A phenylalanine on one of the target's helices was the landmark of this site, flanked by alanines, a leucine and a methionine in a greasy patch with charged neighbours. The target was a CARD domain-containing protein from Patella caerulea, and the design was a 72-residue minibinder.

Target sequence: MDQEKGRKPMSPQDQKQIQKNWGFLRENLRDHITLIRDALFAKMVLNTVDKAKIDKVIKTDDDDTAIDELLKILMRSDDGSFEKFVCCLKECGFHHMVTELCSEDNQDEDIVTTGEGG

Starting binder: SSSSPSDEEQIILIRIMVKAMQEYAENGEYIDPDHIRSFIEDIKDIRDKTSNPKVKDVADAGIKKLEKLLNQ

Backbone model:
């Protein structure tokens, strides 16, 4: 039962990428919250409960707060979820965001990725 | 405050839905049939509301692909 995909938490490196780029992500996704929410749901990064939480925040607060909620959920998601998020950005046409997230400055942090041998 | 998705954004979303489910199936991973049915419902709603024949065609193709996965 422990061999299901997604049992490992998101790597500290991926979490730091989200943290370092939080404001950039909010600024660039605020006008596209429904698209990115639904794309991540389609890739099963978000479940039904997550989608409902984000929808509620859009309705009760604003799109910026909804992006914050989405990023918090992503931070707590399983290993591989950040890669799926980046794939969503590519597939949605947000190539400028992918370029920024994958730039050398963002990738050269002194962080041992998972460190697990598998 | 949020605007409705454009026709192109709807096409993108449908293709992401289908590709994601096909990818799970190709990897031998379990797919909850209710998840696939939810996607079919969403795509049908897009198809029913759009006036763009390209969106209708993409939606019809997507529904057929997802129904094939349900029948496997």
């Amino acid at each position: 039962m422990d061999q299901e995909k997604g049992r490992k938490p998101m790597s500290p490196q991926d979490q730091k990428q989200i943290q370092k780029n939080w404001g950039f992500l909010r600024e660039n996704l605020r006008d596209h919250i429904t698209l990115i929410r639904d794309a991540l749901f389609a890739k099963m990064v978000l479940n039904t409960v997550d989608k409902a939480k984000i929808d509620k925040v859009i309705k009760t607060d604003d799109d910026d707060t909804a992006i914050d909620e989405l990023l918090k959920i992503l931070m707590r998601s399983d290993d591989g979820s950040f890669e799926k998020f980046v794939c969503c950005l590519k597939e949605c046409g947000f190539h400028h965001m992918v370029t920024e997230l994958c730039s050398e400055d963002n990738q050269d942090e002194d962080i041992v990725t998972t460190g697990e041998g598998g | 405050s949020s605007s409705s998705p454009s026709d192109e954004e709807q096409i993108i979303l449908i293709r992401i839905m289908v590709k994601a489910m096909q990818e799970y199936a190709e990897n031998g991973e379990y797919i909850d049939p209710d998840h696939i049915r939810s996607f079919i419902e969403d795509i049908k709603d897009i198809r029913d509301k759009t006036s763009n024949p390209k969106v209708k065609d993409v939606a019809d193709a997507g529904i057929k692909k997802l129904e094939k996965l349900l029948n496997q």

Nothing here was measured: the structures and binding effects are a prediction model's presumably reasonable guesses. Every mutation was made in the best binder so far, the incumbent, and judged against it.

## Round 1: Ile16 to Tyr

Once Ile16 became Tyr, the binder was predicted to hold the target far more loosely. On the binder's first helix, isoleucine had rested against target Ala39 and Glu91, whereas the tyrosine variant could not be placed reliably. The ring was probably too bulky for that spot, and Ile16 stayed.

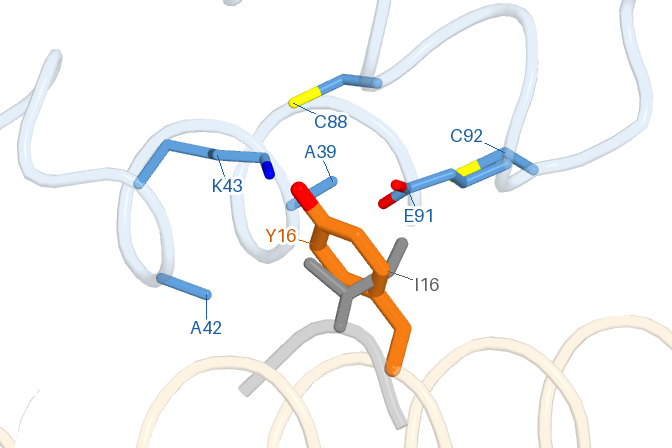
Ile16 to Tyr, with the old side chain gray, the new one orange, and target residues including Ala39, Glu91 and Cys92 blue. These views use one predicted model apiece and draw its polar contacts as dashes; the text goes by what most predictions agree on, which may be fewer bonds.

## Round 2: Ser2 to Lys

With Ser2 to Lys, predicted affinity stayed about level. This loop serine had no lasting partner, and lysine only grazed target Asp31 and Asp63. Opposite charges meeting so loosely probably offered little, and the mutation was dropped.

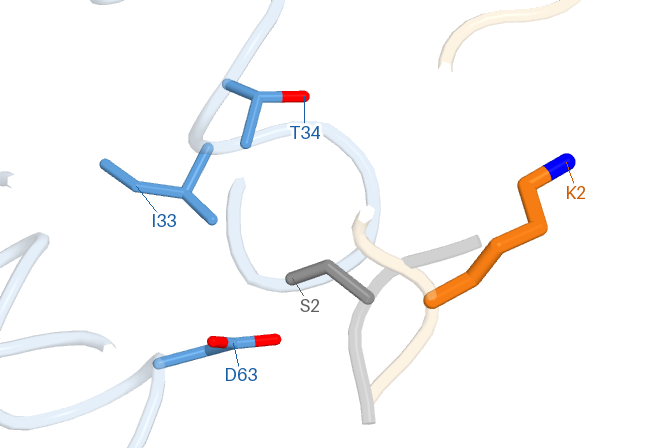
Ser2 to Lys, shown with target Ile33, Thr34 and Asp63.

## Round 3: Asp42 to Met

Per the model, Asp42 to Met moved binding upward. On the binder's second helix, aspartate had merely brushed target Lys51, while methionine lay against target Asp38, Phe41 and Lys51. Covering the ring and removing a negative charge near a target acid could both have helped. This became the incumbent.

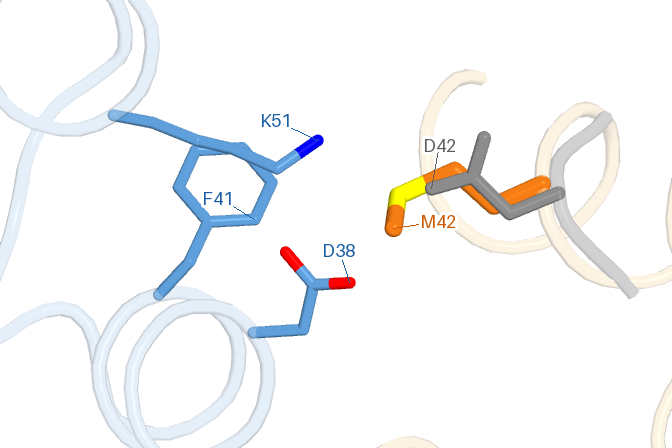
Asp42 to Met, shown with target Asp38, Phe41 and Lys51.

## Round 4: Glu9 to Phe

Carrying Glu9 to Phe, the binder was expected to engage the target less readily. This first-helix glutamate had hydrogen-bonded to target His32 and leaned on target Leu35. Phenylalanine touched both and reached target Phe94, but lost the hydrogen bond. The extra nonpolar contact brought no net gain, and Glu9 stayed.

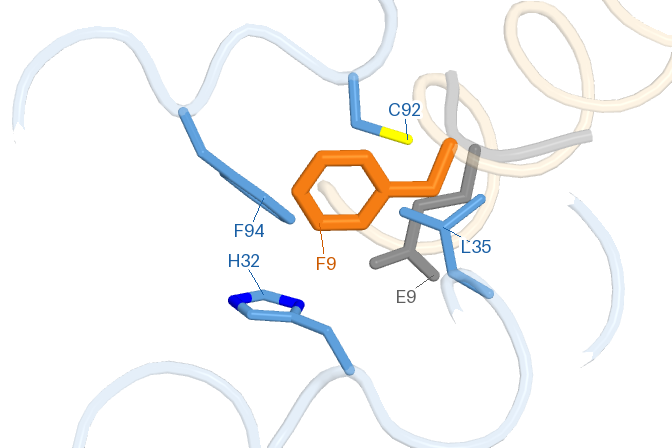
Glu9 to Phe, shown with target His32, Leu35 and Phe94.

## Round 5: Glu9 to Lys

In the Glu9 to Lys variant, modelled recognition of the target was poorer. Lysine preserved both the hydrogen bond to target His32 and the contact with target Leu35, so the contacts alone did not explain it. The reversed charge may have been responsible, and the incumbent stood.

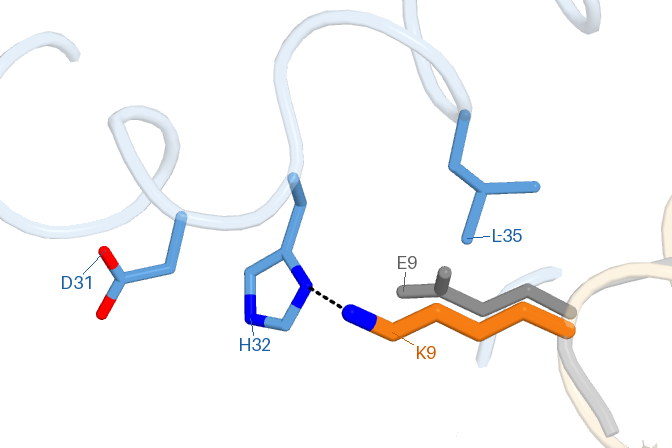
Glu9 to Lys, shown with target Asp31, His32 and Leu35.

## Round 6: Phe39 to Tyr

Once Phe39 became Tyr, predicted binding was much looser. Both rings reached from the second helix to target Phe41 and Ala42, and tyrosine added hydrogen bonds to their backbone. However, binder Met21 lost touch with target Met44, suggesting that making room for the hydroxyl shifted the fit. Tyrosine was discarded.

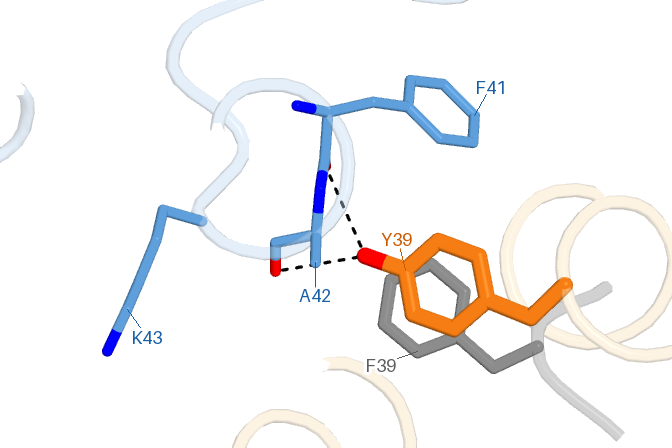
Phe39 to Tyr, shown with target Phe41, Ala42 and Lys43.

## Round 7: Glu9 to Arg

With Glu9 to Arg, computed affinity fell sharply. Like glutamate, arginine hydrogen-bonded to target His32 and met target Leu35, and it also lay against the histidine. Taken with lysine, this suggested that positive charge was unwelcome even when the contacts survived. Glu9 remained.

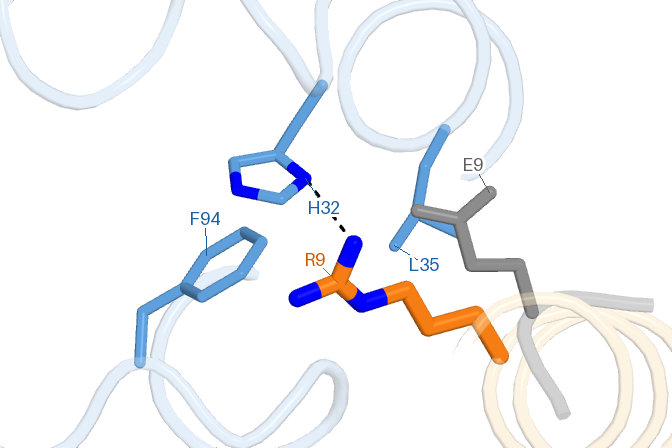
Glu9 to Arg, shown with target His32, Leu35 and Phe94.

## Round 8: Phe39 to Thr

Per the model, binding rose after Phe39 to Thr. Phenylalanine had covered target Phe41 and Ala42, while threonine scarcely reached the former. Elsewhere, binder Leu13 gained target Leu35 and Ala39, and binder Ile31 gained target Met44, although binder Ile12 lost target Cys92. Removing the ring perhaps let the helices settle better. Thr39 was carried forward.

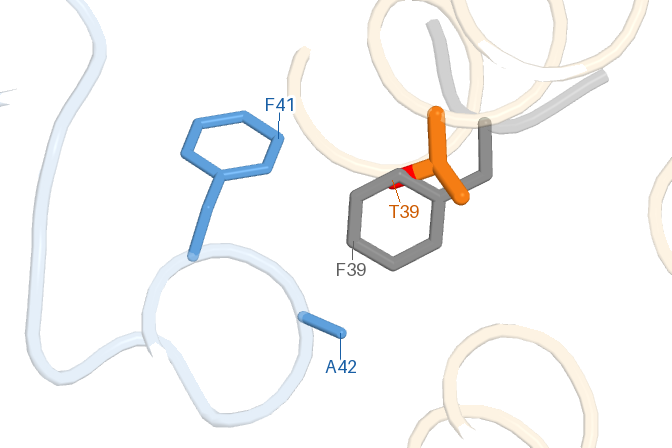
Phe39 to Thr, shown with target Phe41 and Ala42.

## Round 9: Ser38 to Asn

Carrying Ser38 to Asn, the binder was expected to bind much as before. The second-helix serine had sat against target Phe41, while asparagine only skimmed that ring and target Thr48. Binder Met42 also lost target Lys51. These shifts apparently cost little, but Ser38 stayed.

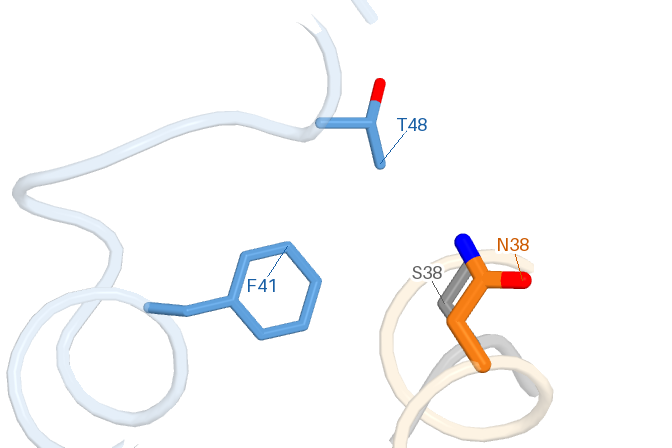
Ser38 to Asn, shown with target Phe41 and Thr48.

## Round 10: Met42 to Leu

In the Met42 to Leu variant, predicted recognition was poorer. Methionine had spanned target Asp38, Phe41 and Lys51, and leucine held none of them consistently. Being nonpolar seemed insufficient without the reach of the longer, unbranched chain. Met42 was retained.

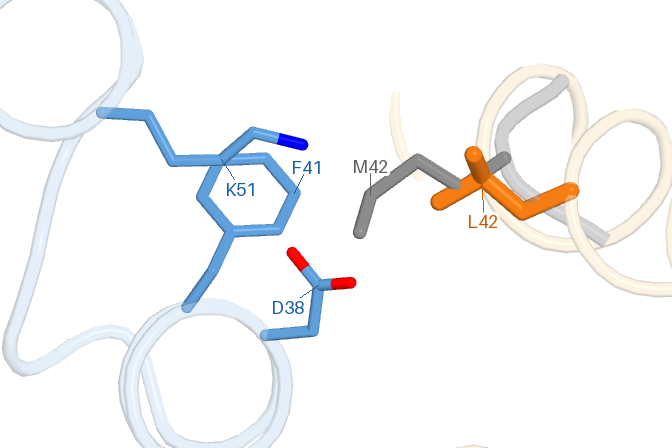
Met42 to Leu, shown with target Asp38, Phe41 and Lys51.

## Round 11: Leu13 to Ile

Once Leu13 became Ile, the binder held the target more loosely in the model. Both isomers reached from the first helix to target Leu35, Asp38 and Ala39, so the contacts left the decline unexplained. Leu13 stayed.

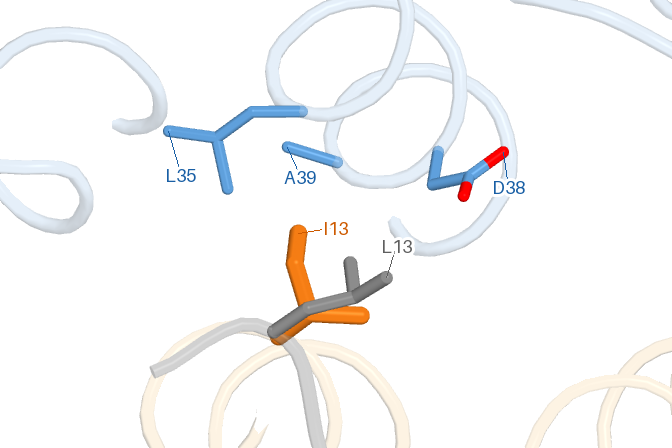
Leu13 to Ile, shown with target Leu35, Asp38 and Ala39.

## Round 12: Pro5 to Met

With Pro5 to Met, predicted affinity increased. In the loop before the first helix, proline had hardly reached target Thr34, whereas methionine settled onto target Thr34 and Leu35. The flexible chain probably extended the nonpolar interface at its edge. This variant became the incumbent.

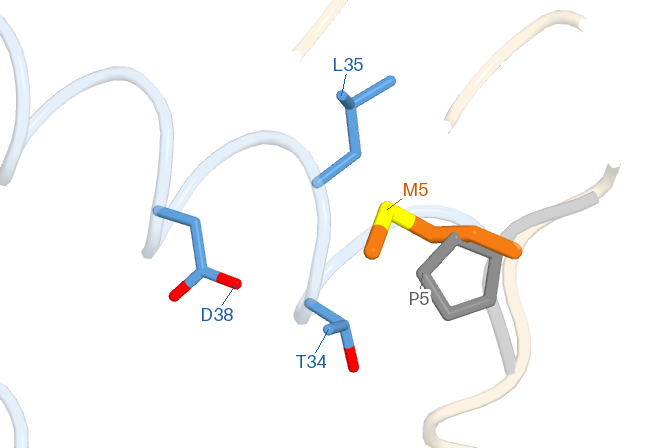
Pro5 to Met, shown with target Thr34, Leu35 and Asp38.

## Round 13: Asp32 to Pro

Per the model, Asp32 to Pro moved binding neither up nor down to any real extent. In the loop between the binder's helices, either residue made only glancing contact with target Met44, so there was probably little to gain or lose. Asp32 remained.

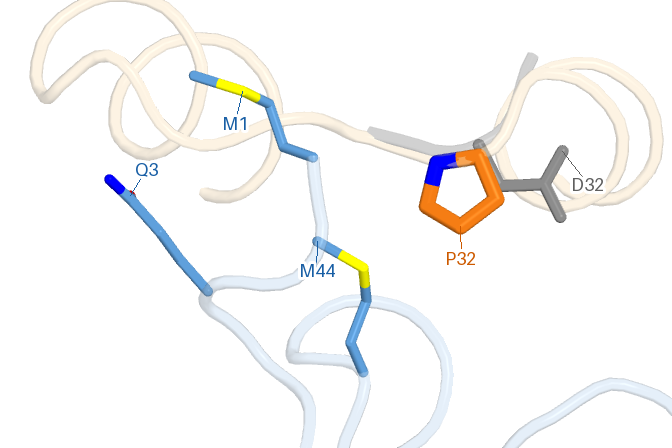
Asp32 to Pro, shown with target Met1, Gln3 and Met44.

## Round 14: Ala25 to Lys and Thr39 to Leu

Carrying both Ala25 to Lys and Thr39 to Leu, the binder was expected to engage the target more readily. Position 25, on the first helix, had no stable target partner before or after. Leucine replaced threonine's faint touch with firm contact on target Phe41 and Ala42.

Binder His35 gained contact with target Ala42 and a hydrogen bond to its backbone, and binder Tyr24 came to rest on target Lys43, while binder Ile31 lost target Met44. Leucine may have filled the space without an aromatic ring's bulk, but neither mutation was tested alone, so the credit could not be assigned. Both were kept.

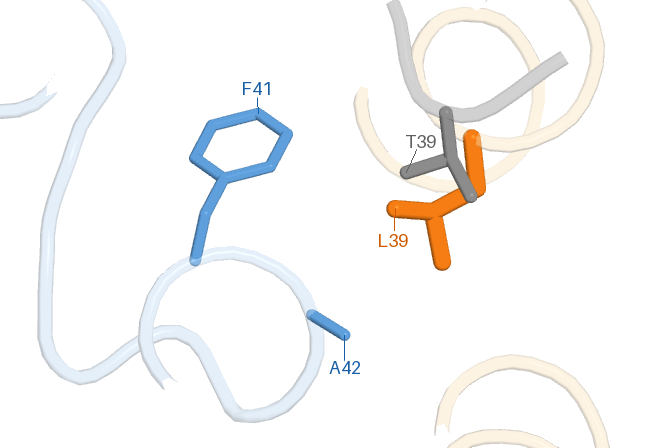
Thr39 to Leu, shown with target Phe41 and Ala42.

## Round 15: Leu13 to Ile again

When Leu13 to Ile was tried in this newer incumbent, modelled recognition was essentially intact. Leucine now touched target Asp38 and Ala39, and isoleucine added target Leu35, while binder His35 stopped resting on target Ala42. The contrast with round 11 suggested that the swap's cost depended on its surroundings. Leu13 stayed.

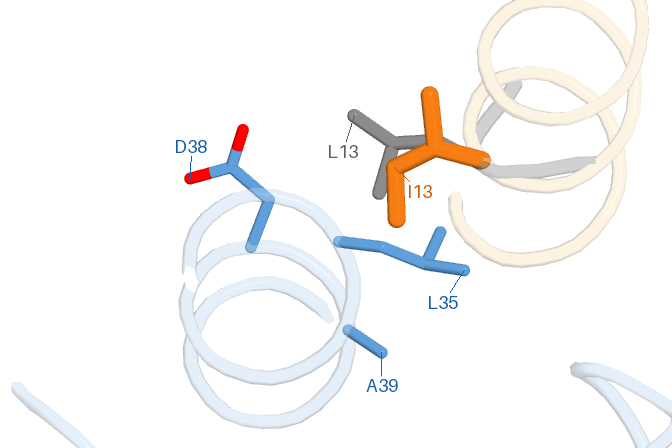
Leu13 to Ile, shown with target Leu35, Asp38 and Ala39.

## Round 16: Glu9 to Met

Once Glu9 became Met, the binder was predicted to bind about as before. Methionine kept the contact with target Leu35 but gave up the hydrogen bond to target His32. That bond thus seemed dispensable in this background, so phenylalanine's earlier penalty may have reflected its shape. Glu9 remained.

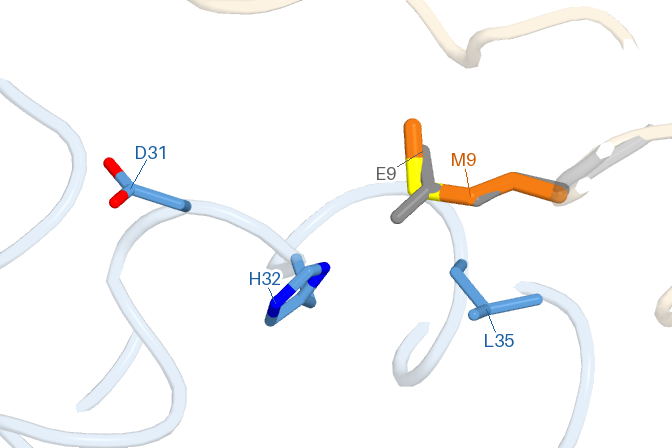
Glu9 to Met, shown with target Asp31, His32 and Leu35.

## Round 17: Glu29 to Asp

With Glu29 to Asp, computed affinity roughly stayed put. The loop glutamate had just brushed target Gln3 and Glu4, and the shorter aspartate had no persistent partner. Those fringe contacts probably mattered little, and the mutation was not kept.

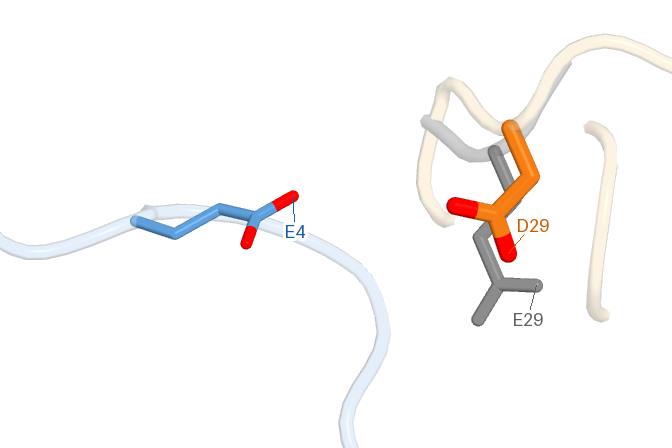
Glu29 to Asp, shown with target Glu4.

## The final design and what the predictions favored

The best design came from round 14 and carried Pro5 to Met, Ala25 to Lys, Phe39 to Leu and Asp42 to Met. It was predicted to bind far better than the start, with a confidently modelled interface.

Final binder: SSSSMSDEEQIILIRIMVKAMQEYKENGEYIDPDHIRSLIEMIKDIRDKTSNPKVKDVADAGIKKLEKLLNQ

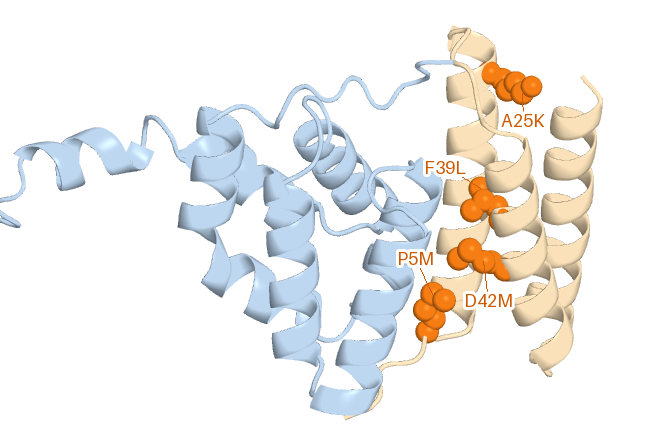
The final complex, with the target pale blue, the binder pale orange, and side chains that differ from the start as orange spheres.

The predictions favored mostly aliphatic side chains along the binder's first helix and the loop before it: Met5 on target Thr34 and Leu35, Ile12 on target Cys92, Leu13 on target Asp38 and Ala39, Ile16 on target Ala39 and Glu91, and Met17 on target Ala42. The second helix surrounded target Phe41 with binder His35, Ser38, Leu39 and Met42. Binder Tyr24 and His35 supplied hydrogen bonds to the target's backbone, though neither was varied.

On the binder, the model preferred methionine's reach at positions 5 and 42, something smaller than an aromatic ring at 39, and glutamate or methionine at 9. Leucine was the safer isomer at 13. The choices it disfavored were tyrosine at 16 or 39, the shorter leucine or aspartate at 42, and phenylalanine or a positive charge at 9.